# Reading a designed interface: a minibinder against Head decoration protein

The target is Head decoration protein.

Target sequence: MSFIKAENGAVYAPGYFLVHPEDVTRETCTVKADHENVKTATNGGKYVPAGSVIPANDTTAVGILYEDVDVSSGDMPGSVVTRGAVYEDKISPAVDTAAKTALKGITFVATTPAITRPY

Starting binder, the first incumbent: SEEAVFEVFARLAGSRRGRRFLLRALVREARREGVSLRRVRRAFRAFVRHLRRVRRMGIEQSPENQFEDFMVLLGRRRAKRAAYNAVRDLARQ

A model of the two together, with the target as the first chain:
Amino acid sequence: MSFIKAENGAVYAPGYFLVHPEDVTRETCTVKADHENVKTATNGGKYVPAGSVIPANDTTAVGILYEDVDVSSGDMPGSVVTRGAVYEDKISPAVDTAAKTALKGITFVATTPAITRPY
Amino acid sequence: SEEAVFEVFARLAGSRRGRRFLLRALVREARREGVSLRRVRRAFRAFVRHLRRVRRMGIEQSPENQFEDFMVLLGRRRAKRAAYNAVRDLARQ
Repeated sequence: MSFIKAENGAVYAPGYFLVHPEDVTRETCTVKADHENVKTATNGGKYVPAGSVIPANDTTAVGILYEDVDVSSGDMPGSVVTRGAVYEDKISPAVDTAAKTALKGITFVATTPAITRPY
Repeated sequence: SEEAVFEVFARLAGSRRGRRFLLRALVREARREGVSLRRVRRAFRAFVRHLRRVRRMGIEQSPENQFEDFMVLLGRRRAKRAAYNAVRDLARQ
């Protein structure tokens, strides 16, 4: 095996939490390098994972981060989902009730449906 | 087996020649099953871009994680099924 295991676990595709990825509104945002959900990559760099509530998991929430953002060099532009349906159980950390209230354009689907193979 | 599917996908996705071969197989199966070729090509381009980002961050994914990321980007069940079938057929060779 030539791959090195990720120090912080799995990394997920852009929009992995979206019920209908083709039917969402995304907007530009600033992702803070001190975001509460920042992770350390294997190479020592810092990133904020897709699925993080932006700017924070509280009443200030404006969207859910669409794609990982590398913040090793400081605050960076990113993209947030502001309207659409999301699978709540795919998002970690869990979206706080206060954040859900602020995220008026987002429908939270409580349970991801099981998918029998082949997909 | 599903493990074989994941490992074949990861092996092919890891090189330029492998990615070209993989895309050709994906498109062939999508055409056969009546799945949007535009969707498959778009999802595959997005997947390759994602892999490059992950590599730049120094993060390594399991074969299953990589495969699931591609499935997410395909979005539609029929497209996912076609992609799975294409890779499964490759794994049987």

The structures here are modelled, and each verdict on binding is also computed, from how a structure prediction model rated the interface; nothing was measured in a laboratory.

## Round 1: glutamine in place of Phe6, phenylalanine in place of Glu68

The round pairs glutamine in place of Phe6, on helix 1, with phenylalanine in place of Glu68, on helix 4. The pair scores below the starting design, which remains the incumbent. One substitution removes an aromatic ring and the other removes a negative charge. Neither the old nor the new version is placed confidently against the target, so there are no reliable contacts to explain the result, and the two effects cannot be separated.

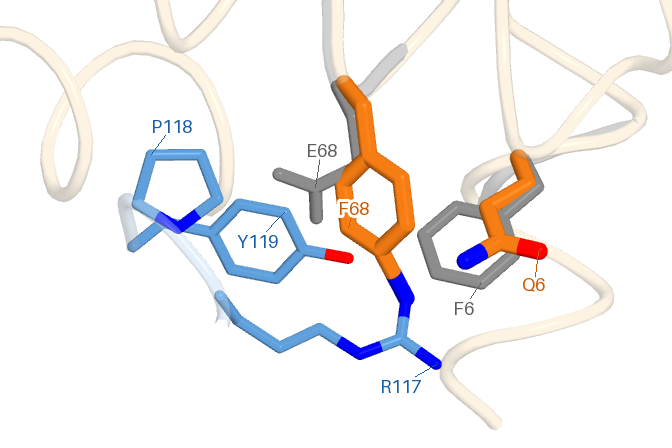
Glutamine in place of Phe6 and phenylalanine in place of Glu68, with old side chains gray, new ones orange and the target's Arg117, Pro118 and Tyr119 blue. Throughout, dashed lines are the polar contacts of just the one model drawn; the description keeps to bonds found in a majority of the models.

## Round 2: lysine in place of Gly58

Lysine in place of Gly58, in the loop after helix 3, is predicted to impair binding, and the starting design stays the incumbent. Glycine has no side chain, while lysine brings a long, positively charged one. The binder still has no dependable placement on the target, with or without the substitution, so the contacts offer no explanation.

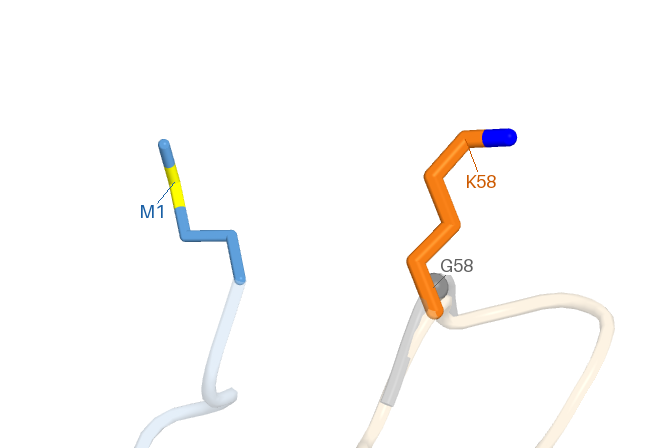
Lysine in place of Gly58, drawn with the target's Met1.

## Round 3: tryptophan in place of Met57

Tryptophan in place of Met57, near the end of helix 3, is predicted to boost binding by a large margin and becomes the new incumbent. Met57 had no trustworthy contacts. Trp57 lies against the target's Ala41, Tyr47, Asp68 and Asp70 and hydrogen-bonds to Asp70, while its backbone hydrogen-bonds with the backbone of the target's Thr42 and Asn43. A likely reason is that tryptophan combines a broad aromatic surface with a polar N–H group, which suits a patch holding both a tyrosine and acidic residues.

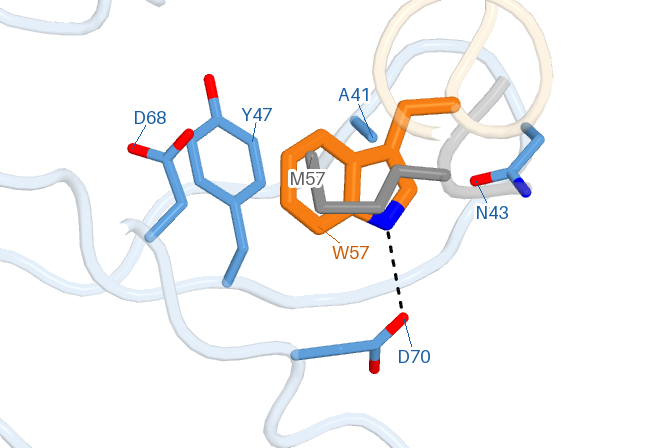
Tryptophan in place of Met57, drawn with the target's Ala41, Asn43, Tyr47, Asp68 and Asp70.

## Round 4: tyrosine in place of Val72

Tyrosine in place of Val72, on helix 4, scores far below the incumbent and is not carried forward. Val72 touches the target's Ala13 and Tyr16. Tyr72 keeps both contacts and adds a hydrogen bond to the target's Lys90, so the contact record alone would not forecast such a large loss. Perhaps the bulkier, more polar side chain fits poorly where a compact valine sat, but the contacts do not show this directly.

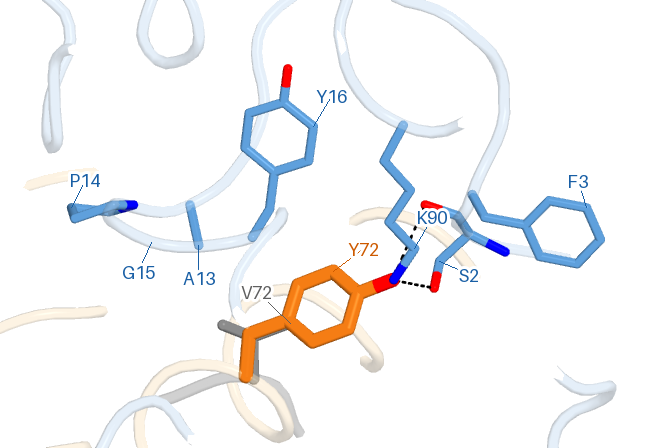
Tyrosine in place of Val72, drawn with the target's Ser2, Phe3, Ala13, Pro14, Gly15, Tyr16 and Lys90.

## Round 5: histidine in place of Trp57, tyrosine in place of Leu73

Histidine in place of Trp57, on helix 3, is tried together with tyrosine in place of Leu73, on helix 4. The pair is predicted to diminish binding severely, and the incumbent stands. Trp57 had its contacts with Ala41, Tyr47, Asp68 and Asp70 of the target, and Leu73 touched the target's Ala13. Neither replacement is placed with any confidence. Histidine offers a smaller ring than tryptophan, which may be part of the trouble, but this round cannot divide the loss between the two positions.

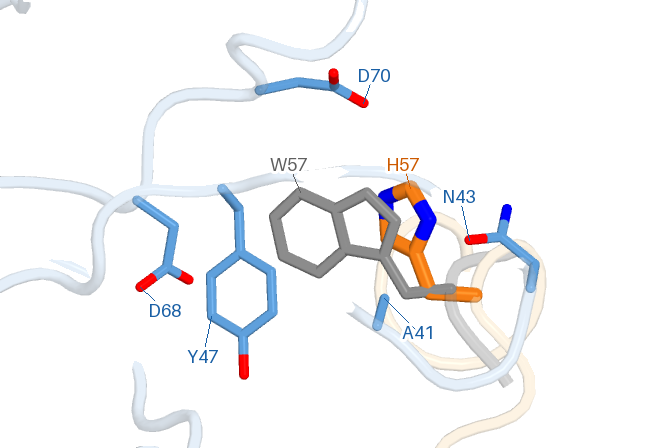
Histidine in place of Trp57, drawn with the target's Ala41, Asn43, Tyr47, Asp68 and Asp70.

## Round 6: phenylalanine in place of His50, asparagine in place of Asp69

Phenylalanine in place of His50, on helix 3, joins asparagine in place of Asp69, on helix 4. Together they score above the incumbent, and the double variant takes its place. His50 touched the target's Tyr12, Ala13 and Pro14; Phe50 touches Val11, Tyr12 and Ala13. Asp69 hydrogen-bonded to the backbone of the target's Ala13, and Asn69 does so to the backbone of both Val11 and Ala13, still resting on Tyr12 and Ala13. A contact between the binder's Asn65 and the target's Tyr12 disappears. A nonpolar ring beside Val11 and an uncharged amide near backbone groups are both plausible gains, though their shares are unknown.

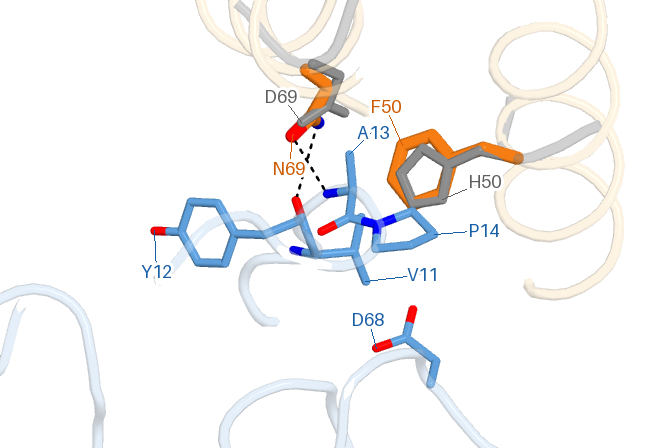
Phenylalanine in place of His50 and asparagine in place of Asp69, drawn with the target's Val11, Tyr12, Ala13, Pro14 and Asp68.

## Round 7: methionine in place of Ile59

Methionine in place of Ile59, in the loop after helix 3, leaves predicted binding about level with the incumbent, which is kept. Ile59 sits against the target's Val11 and Tyr47. Met59 holds both and also reaches Gly9 and Ala41. Both side chains are nonpolar and similar in size, which probably explains why the exchange matters so little; the extra contacts bring no visible benefit.

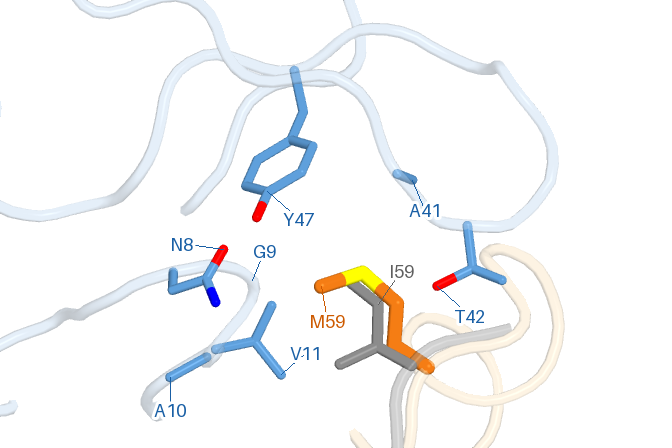
Methionine in place of Ile59, drawn with the target's Asn8, Gly9, Ala10, Val11, Ala41, Thr42 and Tyr47.

## Round 8: tryptophan in place of Met71, tryptophan in place of Arg77

Two tryptophans go in, one in place of Met71 on helix 4 and one in place of Arg77 on helix 5. This pair is predicted to impair binding heavily, so the incumbent remains. Met71 and Arg77 both touch the target's Tyr119. Trp71 turns up against Met1 and Pro118 instead, and Trp77 against Arg117 and Pro118. The binder's Phe67 also loses Tyr119, Phe6 loses Arg117, and Glu2 exchanges its packing on Arg117 for Tyr119. Two large side chains may be too much bulk for this region, but the round does not say which one does the harm.

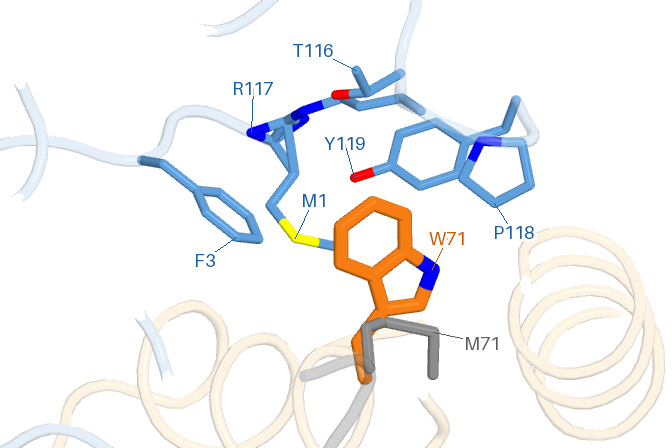
Tryptophan in place of Met71, drawn with the target's Met1, Phe3, Thr116, Arg117, Pro118 and Tyr119.

## Round 9: tryptophan in place of Tyr84

Tryptophan in place of Tyr84, on helix 5, scores about the same as the incumbent and is not adopted. Both side chains lie against the target's Arg117, Pro118 and Tyr119. Elsewhere the binder's Glu68 comes to touch Phe3, and the backbone of the binder's Arg81 gains a hydrogen bond to Pro118. Since both residues are large and aromatic, it is reasonable that either serves here.

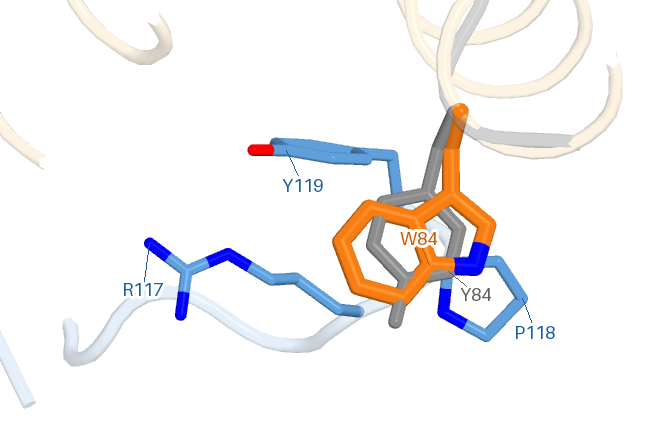
Tryptophan in place of Tyr84, drawn with the target's Arg117, Pro118 and Tyr119.

## Round 10: valine in place of Glu68

Valine in place of Glu68, on helix 4, is predicted to diminish binding, and the incumbent stays. Glu68 forms a salt bridge with the target's Arg117, hydrogen-bonds to Tyr119 and rests on Ile115. Val68 touches Met1 and Ile4 instead. Contacts to Arg117 from the binder's Phe6 and Tyr84 go too, as does the one between Arg77 and Tyr119. The simplest inference is that valine, lacking charge, cannot replace glutamate opposite an arginine.

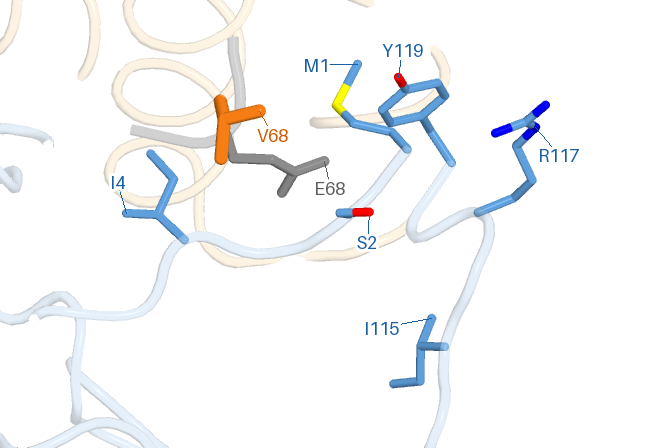
Valine in place of Glu68, drawn with the target's Met1, Ser2, Ile4, Ile115, Arg117 and Tyr119.

## Round 11: leucine in place of Arg53, tyrosine in place of Phe67

Leucine in place of Arg53, on helix 3, is combined with tyrosine in place of Phe67, on helix 4. The result scores far below the incumbent, which is retained. Arg53 makes salt bridges with the target's Glu67 and Asp68, and Phe67 rests on Tyr119; neither replacement has a reliable position. Leucine cannot pair with acidic residues, a probable cost, though the tyrosine may contribute as well.

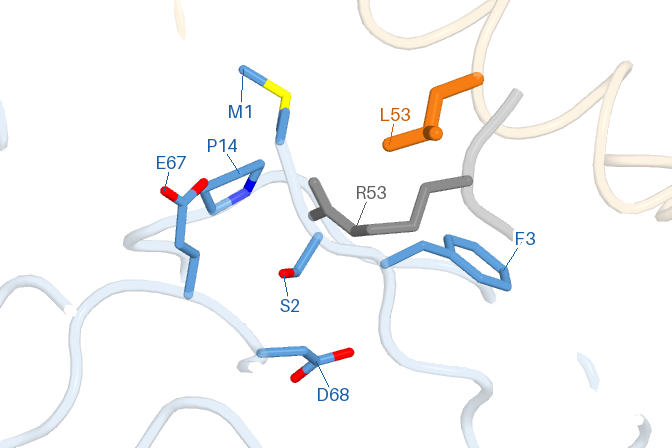
Leucine in place of Arg53, drawn with the target's Met1, Ser2, Phe3, Pro14, Glu67 and Asp68.

## Round 12: serine in place of Glu2, tyrosine in place of Arg53

Serine in place of Glu2, on helix 1, accompanies tyrosine in place of Arg53, on helix 3. Predicted binding drops sharply, and the incumbent is unchanged. Glu2 has a salt bridge with the target's Arg117, and Arg53 has its two with Glu67 and Asp68. Both replacements are uncharged, and neither is confidently placed. Losing charge pairs at two sites is a fair explanation, but their separate costs stay hidden.

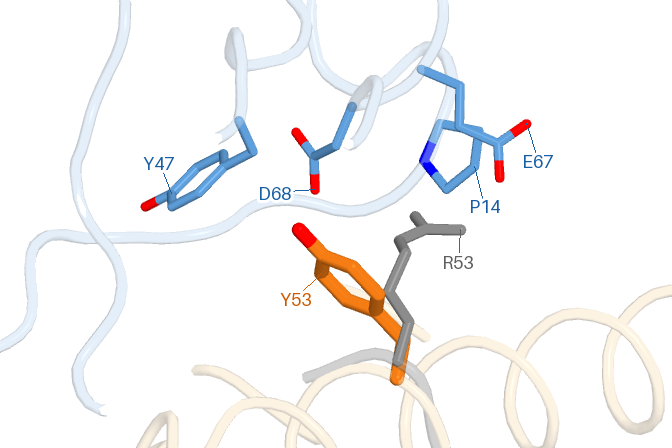
Tyrosine in place of Arg53, drawn with the target's Pro14, Tyr47, Glu67 and Asp68.

## Round 13: alanine in place of Gly75

Alanine in place of Gly75, in the loop between helices 4 and 5, is predicted to improve binding and gives a new incumbent. Gly75 had no steady contact with the target, whereas Ala75 rests on Pro21. The binder's Glu68 also gains contact with Tyr119. The added methyl group is small and nonpolar, which plausibly suits a neighboring proline.

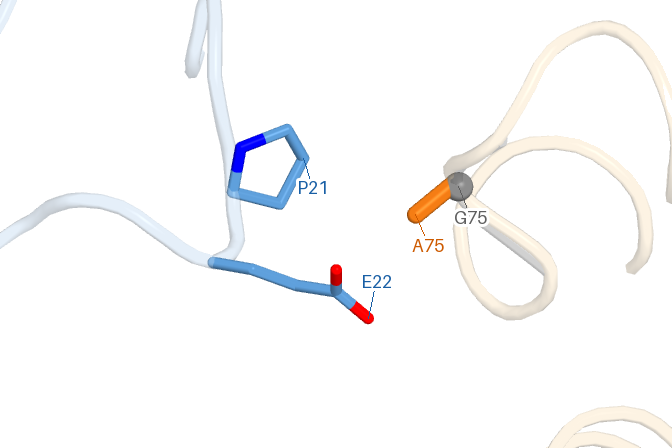
Alanine in place of Gly75, drawn with the target's Pro21 and Glu22.

## Round 14: valine in place of Asn65

Valine in place of Asn65, on helix 4, makes no real difference to the predicted score, and the incumbent is kept. Asn65 only grazes the target's Ser2; Val65 makes similarly light contact with Glu7, Val11 and Tyr12. Around it, the binder's Phe50 gains Pro14 and the side chain of Gln61 hydrogen-bonds to the backbone of Val11, while Glu68 loses Tyr119. With such weak contact either way, the choice between a polar and a nonpolar side chain probably counts for little.

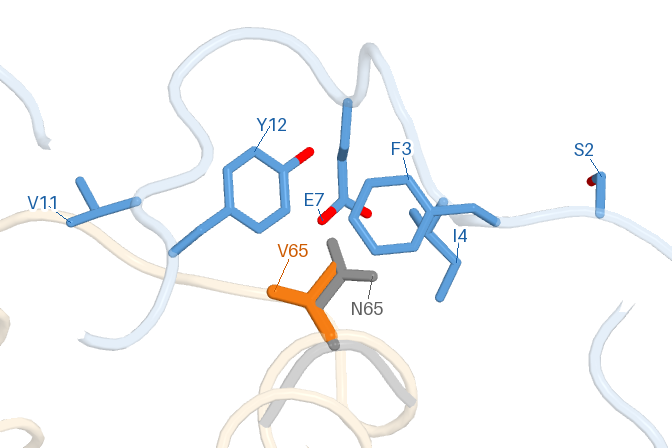
Valine in place of Asn65, drawn with the target's Ser2, Phe3, Ile4, Glu7, Val11 and Tyr12.

## Round 15: valine in place of Arg77

Valine in place of Arg77, on helix 5, is predicted to impair binding badly, and the incumbent holds. Arg77 lies against the target's Tyr119; the shorter Val77 has no steady contact, which probably accounts for part of the loss. Other changes accompany it: Glu2 no longer touches Arg117, the salt bridge between the binder's Arg39 and the target's Glu22 is gone, and so is Gly58's backbone hydrogen bond to Thr42. The binder's Arg76 also ends up near the target's Arg26, a like charge. New contacts from Asn65 to Val11 and Arg78 to Glu22 do not compensate.

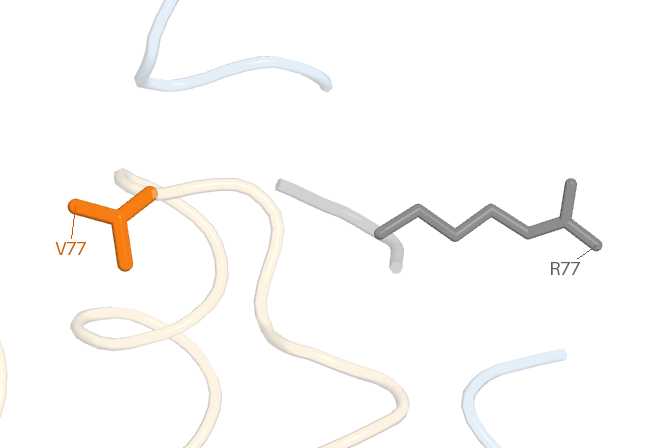
Valine in place of Arg77, with no target residue close enough to be drawn.

## Round 16: serine in place of Gly58

Serine in place of Gly58, in the loop after helix 3, scores below the incumbent, which stays. The backbone hydrogen bond to the target's Thr42 survives, and Ser58 even adds contact with Thr42 and Asn43. The one listed loss is Glu68's contact with Tyr119. These contacts do not clearly explain the decline; possibly any side chain is unwelcome here.

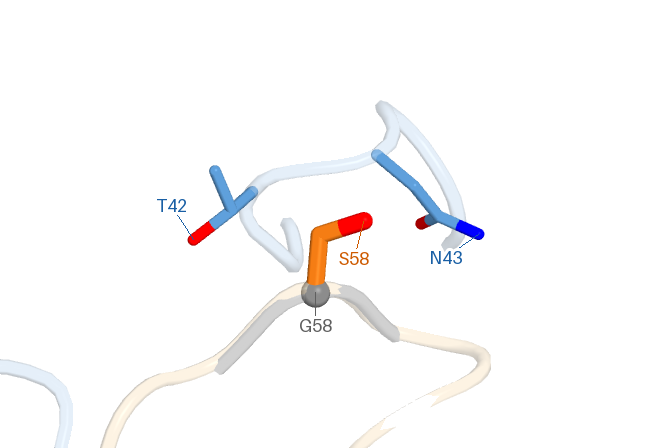
Serine in place of Gly58, drawn with the target's Thr42 and Asn43.

## Round 17: leucine in place of Trp57

Leucine in place of Trp57, on helix 3, is predicted to diminish binding by a large margin, leaving the incumbent in place. Leu57 still touches the target's Ala41 and Tyr47, but contact with Asp68 and Asp70 is lost, along with the hydrogen bond to Asp70 and the backbone pairing with Thr42 and Asn43. The binder's Arg53 and Glu68 also lose their packing on Glu67 and Tyr119. Leucine is nonpolar but neither aromatic nor able to hydrogen-bond through its side chain, so it likely meets only part of the need.

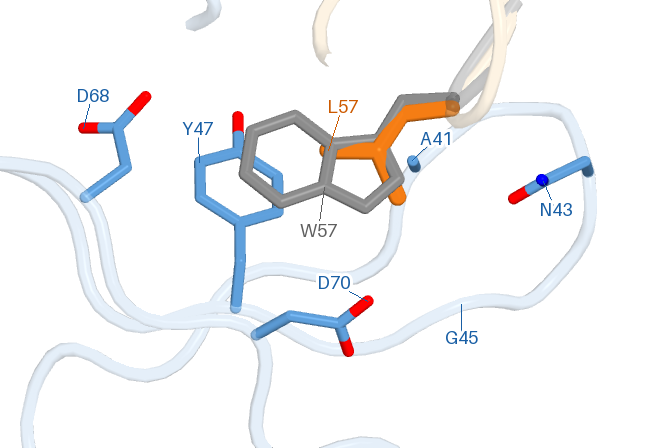
Leucine in place of Trp57, drawn with the target's Ala41, Asn43, Gly45, Tyr47, Asp68 and Asp70.

## Round 18: tryptophan in place of Glu64

Tryptophan in place of Glu64, on helix 4, scores far below the incumbent and is dropped. Glu64 forms a salt bridge with the target's Arg117; Trp64 lies against Lys5 instead. The binder's Glu68 loses its own salt bridge with Arg117 and its contact with Ile115, and Phe6 leaves Arg117 as well. The likely problem is the missing negative charge, which a large ring does not replace.

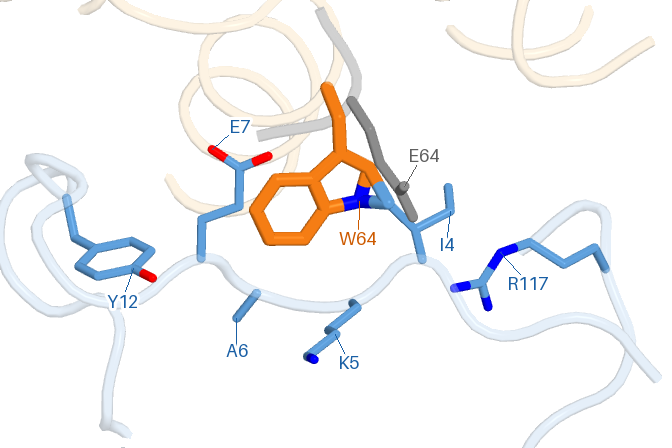
Tryptophan in place of Glu64, drawn with the target's Ile4, Lys5, Ala6, Glu7, Tyr12 and Arg117.

## Round 19: glutamine in place of Phe6, leucine in place of Ala75

Glutamine in place of Phe6, on helix 1, is paired with leucine in place of Ala75, in the loop before helix 5. The pair is predicted to impair binding severely, and the incumbent stands. Phe6 rests on the target's Arg117, while Gln6 has no steady contact. Leu75 still touches Pro21, but the whole binder shifts, losing the salt bridges from Arg39 to Glu22 and from Glu64 to Arg117, and Phe67's contact with Tyr119. Losing a ring and adding bulk could each contribute; the round cannot separate them.

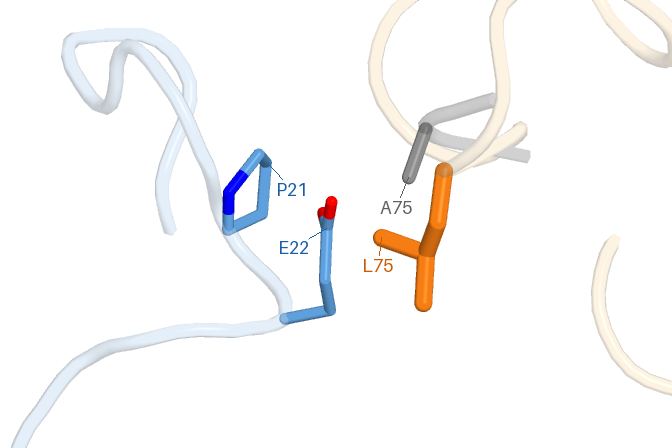
Leucine in place of Ala75, drawn with the target's Pro21 and Glu22.

## The best design

The overall best is the incumbent from Round 13. It carries Trp57, Phe50, Asn69 and Ala75, and its predicted binding is far above that of the starting design.

Final binder sequence: SEEAVFEVFARLAGSRRGRRFLLRALVREARREGVSLRRVRRAFRAFVRFLRRVRRWGIEQSPENQFENFMVLLARRRAKRAAYNAVRDLARQ

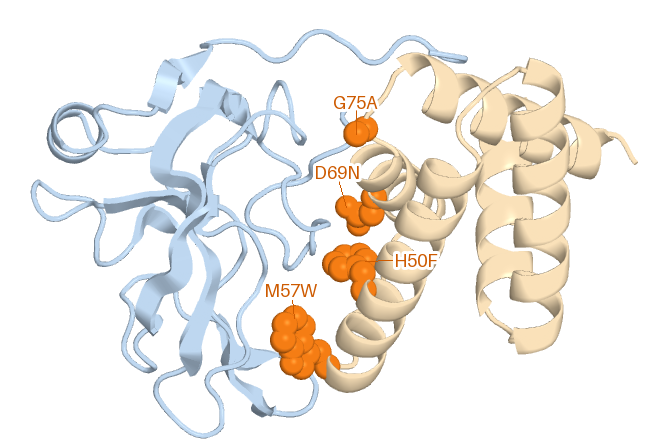
The whole final complex, with the target pale blue, the binder pale orange and the side chains that differ from the start shown as orange spheres.

## What this target wants from a binder

The predictions favor a large aromatic residue with hydrogen-bonding ability at position 57, facing the target's Ala41, Tyr47, Asp68 and Asp70. Tryptophan does far better than methionine or leucine there, and histidine fails in a paired test. Next to it, position 58 is best left as glycine, since lysine and serine both score lower.

Charge should be matched. Glutamates at 64 and 68 suit the target's Arg117, and replacing either with an uncharged residue costs predicted binding. Glu2 and Arg53 appear to follow the same rule, Arg53 facing Glu67 and Asp68, but they were changed only in company. Arg77 is worth keeping against Tyr119: valine alone is far worse.

Near Val11, Tyr12 and Ala13, phenylalanine at 50 and asparagine at 69 are favored as a pair. Valine at 72 is much preferred to tyrosine. At 75, beside Pro21, alanine improves on glycine; leucine did poorly, but only alongside the loss of Phe6.

Some positions are forgiving: isoleucine or methionine at 59, tyrosine or tryptophan at 84, and asparagine or valine at 65 score alike. What the predictions advise against is giving up a charge that faces its opposite, or assuming that extra contacts mean better binding: Tyr72 and Ser58 both gained contacts and still scored lower.